# Mutations in a minibinder against an oyster scavenger receptor-like protein

The target was scavenger receptor class F member 1-like from Saccostrea cucullata, possibly a single domain of it: MIEEKVFRRSFEVTVLIFFFVTIIRCGREKDSVVCIAGEALDKEANSCKPCPPGYFGFNCNESCPQGNYGNGCQSLCPQACRNTCDFITGKCLQPGNGHEKKLDH

The starting design was an 89-residue minibinder: NHLSRRARRILELVEGIGGMSEEEIQEILRMVDEIADDPEAVLILLKAIQAMMSAAKHEPGGPEKFRKLFRVQKRLAELQKELRRRAQQ

The site lay almost entirely in target loops, facing binder helices 3 and 4. The target offered nonpolar side chains (Ile36, Phe56, Phe58, Pro65 and Leu76), acidic ones (Glu62 and, on a strand, Glu39), and accessible backbone between Gly67 and Gln74. All structures and binding effects described here were computed and should not be taken as experimental findings. Below, residues belong to the binder unless assigned to the target.

1. K57I+Q73M replaced Lys57, which rested against target Pro65, and Gln73, which touched target Ala37. The binder bearing these mutations was predicted to engage the target less tightly than the starting design. It could not be placed reliably on the target, so contacts offered no explanation and neither mutation could be singled out.

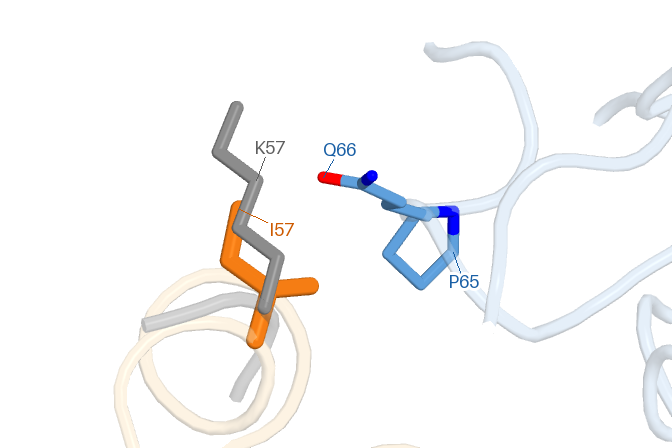
K57I is shown near target Pro65 and Gln66, with the old side chain gray, the new one orange and target residues blue. Each close-up shows one of several predicted models, with close polar atoms joined by dashes; the text goes by what most predictions agree on, which may be fewer bonds.

2. K81R+R84K exchanged two basic residues on helix 4. Lys81 had touched target Ile36 and formed a salt bridge with target Glu39, while Arg84 had hydrogen-bonded to the backbone of target Val34. In the prediction, the mutant looked like neither a better nor a worse binder than the starting design. The pose shifted and Lys84 only grazed target Val34, but Arg81 preserved the contacts of the lysine, suggesting that either positive side chain could serve at 81.

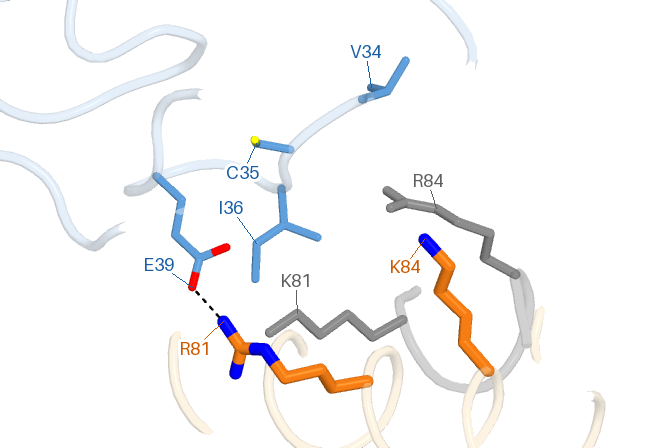
K81R+R84K is shown near target Val34, Ile36 and Glu39.

3. P63A+R67Q altered the early part of helix 4. Pro63 had lain against target Gly67, with a backbone hydrogen bond to target Asn68. Arg67 had contacted target Gln74 and Leu76 and hydrogen-bonded to the backbone of the former. The pair impaired predicted binding relative to the starting design. No dependable pose emerged, although glutamine may have lacked the reach of arginine.

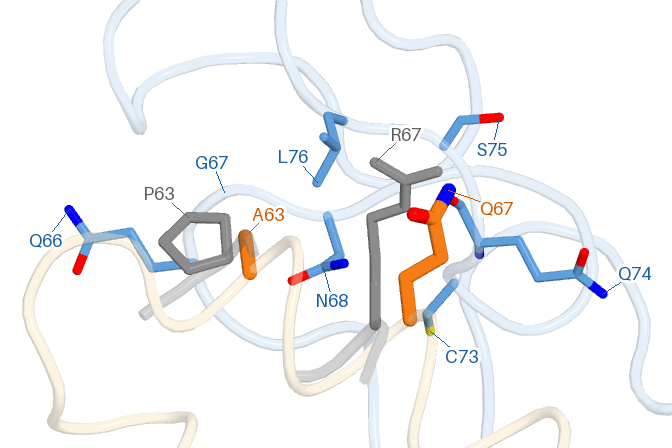
P63A+R67Q is shown near target Gly67, Asn68, Gln74 and Leu76.

4. F70W+K81E enlarged the ring lying on target Gly72 and Gln74 and reversed the charge paired with target Glu39. With these mutations, recognition of the target was expected to deteriorate from that of the starting design. The binding geometry was uncertain; crowding by tryptophan and repulsion between the glutamates were both plausible causes.

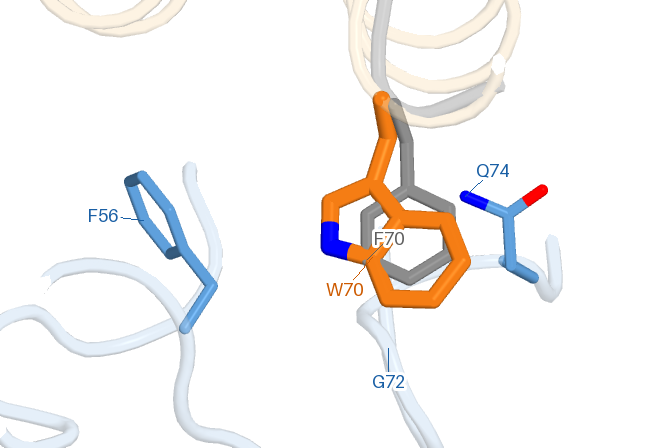
F70W is shown near target Phe56, Gly72 and Gln74, with the mutant laid onto the earlier design's pose.

5. R67T+A77M shortened the residue spanning target Gln74 and Leu76 and lengthened the one touching target Ile36. This binder was predicted to engage the target about as tightly as the starting design, which was retained. Thr67 kept the contacts with target Gln74 and added a hydrogen bond to target Asn68, while Glu64 took up target Leu76. Met77 reached target Ile36, Gly38 and Glu39. The added contacts brought no evident net benefit.

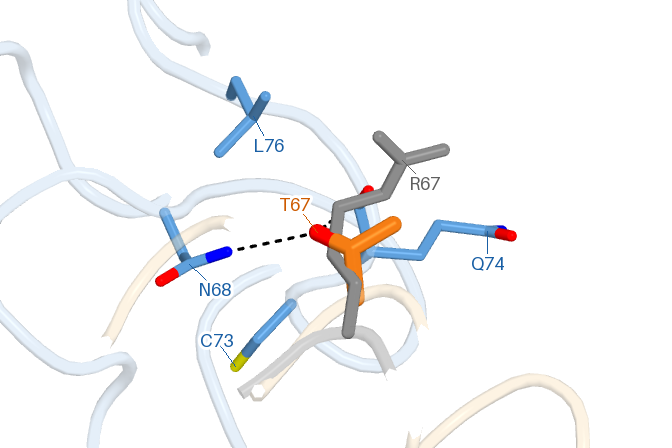
R67T is shown near target Asn68, Gln74 and Leu76.

6. M53L+K57W changed the helix 3 residues that met target Phe56 and Pro65, respectively. As modelled, the mutant looked like a worse binder than the starting design. Its placement was unresolved, but branched leucine or bulky tryptophan may have fitted less readily than the flexible originals.

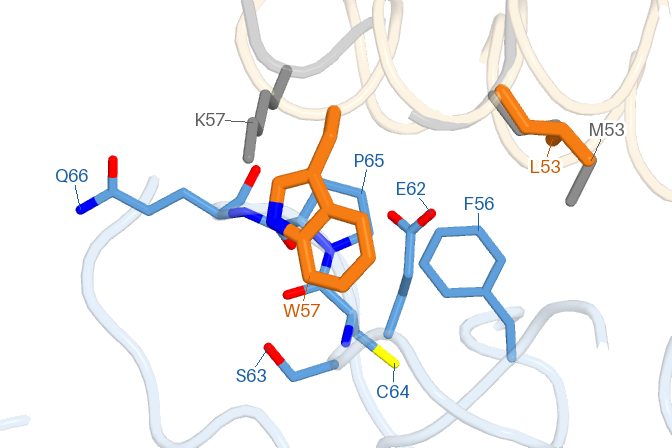
M53L+K57W is shown near target Phe56, Glu62 and Pro65, with the mutant laid onto the earlier design's pose.

7. P39A+F70Y replaced Pro39, which had no lasting target contact, and added a hydroxyl to the ring on target Gly72 and Gln74. The pair improved predicted binding over the starting design, giving a new best design so far. Tyr70 kept the same partners, Ala39 stayed out of steady contact, and Gln80 now met target Ile36. Tyrosine may have suited the polar surroundings, or alanine may have adjusted helix 3; the effects were not separated.

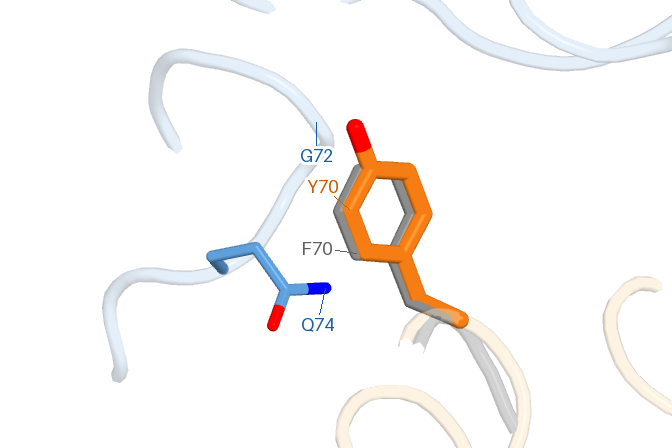
F70Y is shown near target Gly72 and Gln74, with the old binder laid onto the new pose.

8. I44M+Q80F changed Ile44, which lacked a steady target partner, and Gln80, which touched target Ile36. Recognition was expected to remain about that of the best design so far, and neither mutation was kept. The pose shifted, Met44 found no lasting partner, and Phe80 still met target Ile36, apparently gaining little from its larger nonpolar surface.

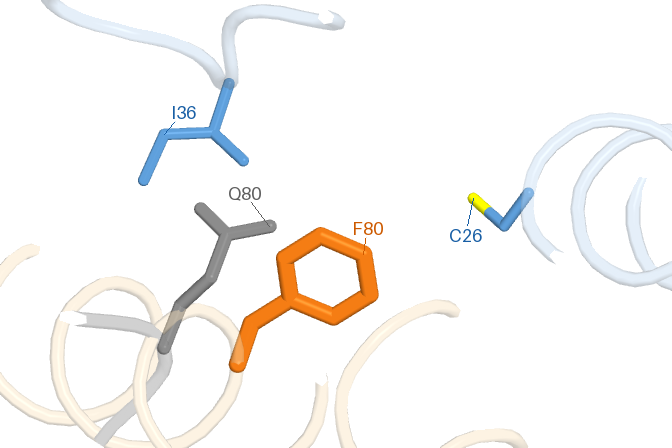
Q80F is shown near target Cys26 and Ile36.

9. E40Y+R67Y put tyrosines in place of Glu40, which made no consistent contact, and Arg67, which lay along target Gln74 and Leu76. This binder was predicted to engage the target far less tightly than the best design so far. No reliable pose was obtained. Position 67 was the likelier cause, since a rigid ring could hardly reproduce the approach of arginine to the target backbone.

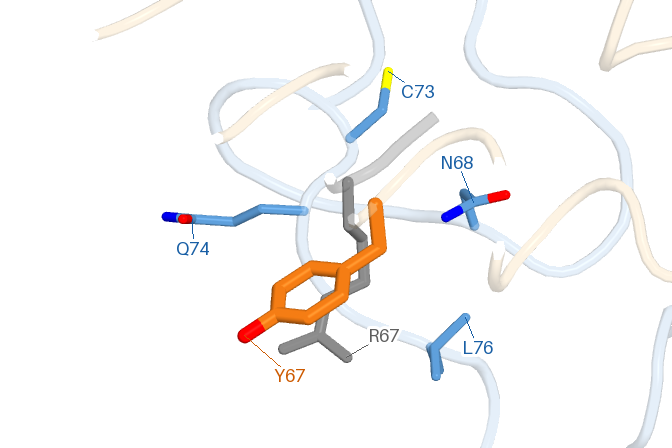
R67Y is shown near target Asn68, Gln74 and Leu76.

10. N1Q+R67Q changed the terminal Asn1, which had no steady contact, and removed the arginine bonded to the backbone of target Gln74. In the prediction, the mutant looked like a worse binder than the best design so far. Its contacts could not be assigned, but the similar result for mutant 3 pointed to the shared Gln67.

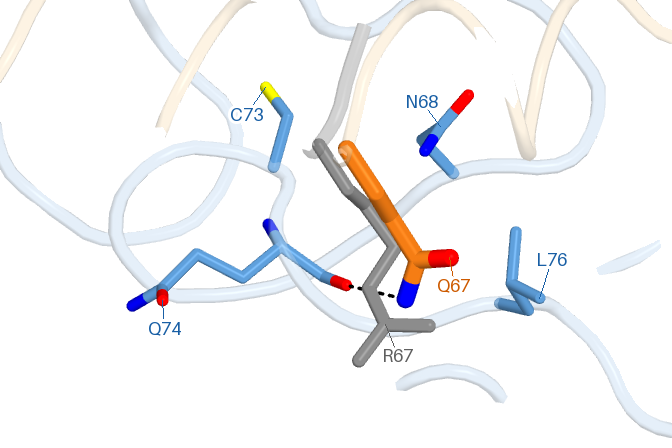
R67Q is shown near target Asn68, Gln74 and Leu76.

11. M53L+R67K made conservative changes to Met53, against target Phe56, and Arg67, against target Gln74 and Leu76. Together they impaired predicted binding relative to the best design so far. Lys67 kept the packing but lost the backbone hydrogen bond. Leu53 scarcely reached target Phe56, and Gln50 lost contact with that ring. Either the missing bond or the poorer coverage could have accounted for the decline.

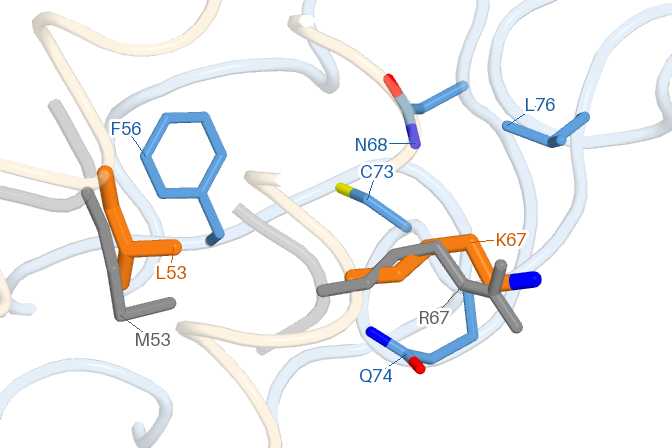
M53L+R67K is shown near target Phe56, Gln74 and Leu76.

12. F66Y+Y70Q added a hydroxyl to Phe66, seated among target Phe56, Pro65 and Cys73, and removed the ring covering target Gly72 and Gln74. With these mutations, recognition was expected to deteriorate sharply from that of the best design so far. The complex was poorly defined. The hydroxyl may have lacked room, and glutamine may have been a poor substitute for a flat ring.

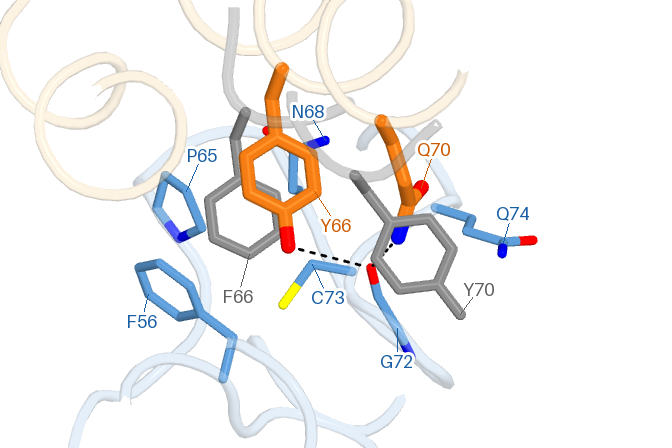
F66Y+Y70Q is shown near target Phe56, Pro65, Gly72 and Gln74.

13. N1Q+F66I combined the terminal mutation with replacement of the ring that met target Phe56, Pro65 and Cys73. This binder was predicted to engage the target much less tightly than the best design so far, and had no trustworthy pose. Because Asn1 had made no steady contact, Ile66 was the probable cause, its shorter, branched shape perhaps failing to fill the space.

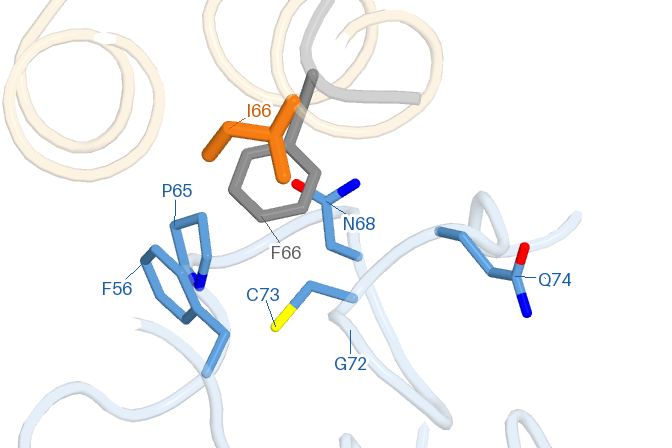
F66I is shown near target Phe56, Pro65 and Cys73.

14. S54N+R67T replaced Ser54, hydrogen-bonded to target Glu62, and Arg67, bonded to the backbone of target Gln74. As modelled, the mutant looked like a worse binder than the best design so far. Its position on the target was uncertain. Since Thr67 had been tolerated in mutant 5, suspicion fell on Asn54, possibly too large to bond as serine had.

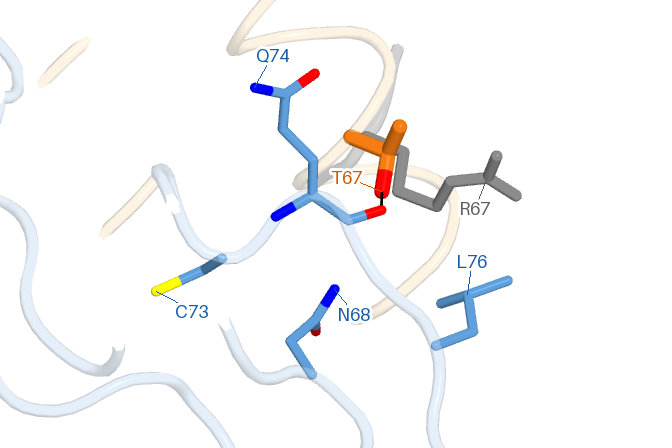
R67T is shown near target Asn68, Cys73, Gln74 and Leu76.

15. P63S+Y70L replaced the proline beside target Gly67 and Asn68 and the tyrosine on target Gly72 and Gln74. The pair weakened computed binding relative to the best design so far and yielded no clear pose. Leucine may have covered the target's glycine backbone less well than a ring, although a contribution from Ser63 was not excluded.

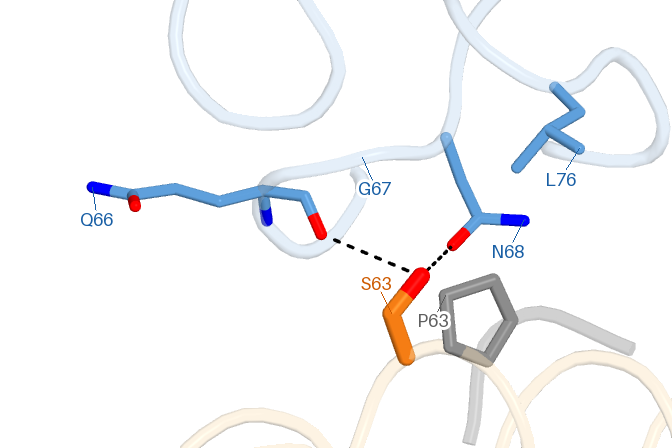
P63S is shown near target Gln66, Gly67 and Asn68.

16. K47N+R67T shortened Lys47, which rested on target Phe58, and Arg67, which spanned target Gln74 and Leu76. With these mutations, recognition was expected to improve on the best design so far, and both were carried forward. Asn47 only brushed target Phe58, while Thr67 hydrogen-bonded to target Asn68 and the backbone of target Gln74. This compact bridge may have helped, but mutants 5 and 14 had carried Thr67 without a gain, so the accompanying residues probably mattered.

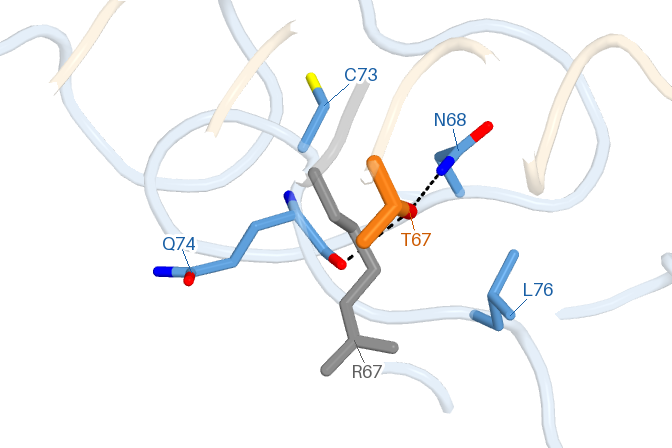
R67T is shown beside target Asn68, Cys73, Gln74 and Leu76.

17. L46M+P63A changed Leu46, against target Ile36, and Pro63, beside target Gly67 and Asn68. This binder was predicted to engage the target about as tightly as the best design so far and was not adopted. Both new residues kept the old contacts, and Met53 gained contact with target Phe56. The hydrogen bond at 63 involved backbone, which probably made the proline ring dispensable.

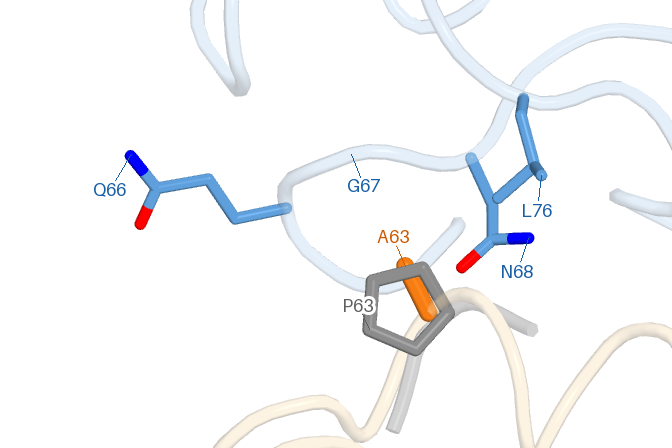
P63A is shown near target Gln66, Gly67 and Asn68.

18. I44R+F66H replaced Ile44, still without a steady partner, and Phe66, then surrounded by target Phe56, Pro65, Asn68 and Cys73. In the prediction, the mutant looked like a better binder than the best design so far, and it took that place. His66 kept those neighbours and added a hydrogen bond to the backbone of target Gly72. Gln50, Met53 and Thr67 gained packing against target Gly57, Phe56 and Gln74, respectively. A compact polar ring plausibly offered the flatness isoleucine lacked without the length of tyrosine. Arg44 made no lasting contact but may have contributed indirectly.

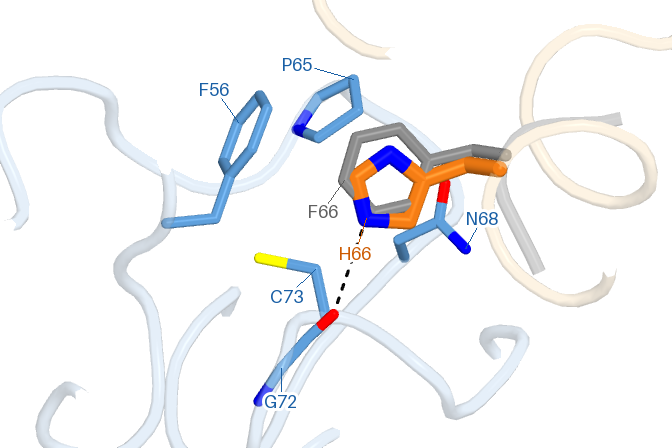
F66H is shown near target Phe56, Pro65, Asn68, Gly72 and Cys73.

19. P63S+K81R changed the proline next to target Gly67 and Asn68 and the lysine paired with target Glu39. The pair left predicted binding about level with the best design so far and was not kept. Ser63 and Arg81 preserved those interactions, which probably explained the tolerance, although Gln80 lost contact with target Ile36.

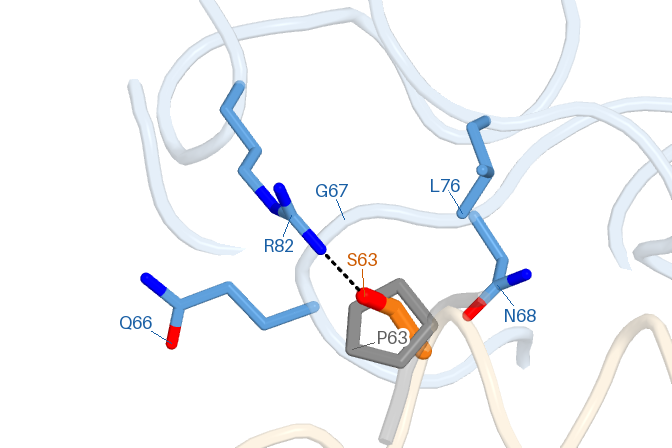
P63S is shown near target Gly67, Asn68, Leu76 and Arg82.

The best design overall was mutant 18, carrying P39A+I44R+K47N+F66H+R67T+F70Y. It was predicted to bind far better than the starting design, with moderate confidence in the modelled interface.

Its sequence was: NHLSRRARRILELVEGIGGMSEEEIQEILRMVDEIADDAEAVLRLLNAIQAMMSAAKHEPGGPEKHTKLYRVQKRLAELQKELRRRAQQ

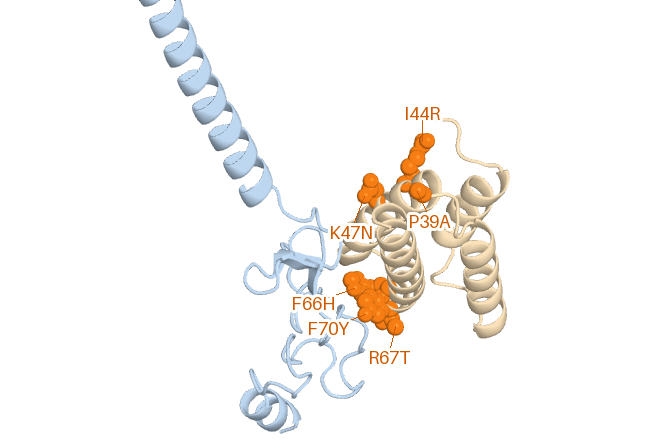
The whole final complex is shown with the target pale blue, the binder pale orange and side chains that differ from the start as orange spheres.

The predictions favored an interface centred on binder positions 66, 67 and 70, although paired mutations left each individual preference an inference. At 66 they favored histidine, a small ring able to sit against target Phe56 and Pro65 while bonding to the backbone of target Gly72. At 67 they favored a hydrogen bond to the backbone of target Gln74, from arginine or from threonine, which also reached target Asn68 and did best alongside Asn47. At 70 they favored a single aromatic ring, preferably tyrosine, over target Gly72 and Gln74.

Support came from Gln50 on target Phe58, flexible Met53 on target Phe56, small Ser54 and positive Lys57 at target Glu62, and a basic residue at 81 facing target Glu39. Position 63 accepted alanine or serine in the later designs, and extra nonpolar bulk near target Ile36 brought no evident gain. The predictions argued most strongly against isoleucine at 66 and tyrosine or glutamine at 67. With less certain attribution, they also disfavored tyrosine at 66, lysine at 67, tryptophan or nonaromatic residues at 70, leucine at 53, asparagine at 54, hydrophobic replacements at 57 and a negative charge at 81.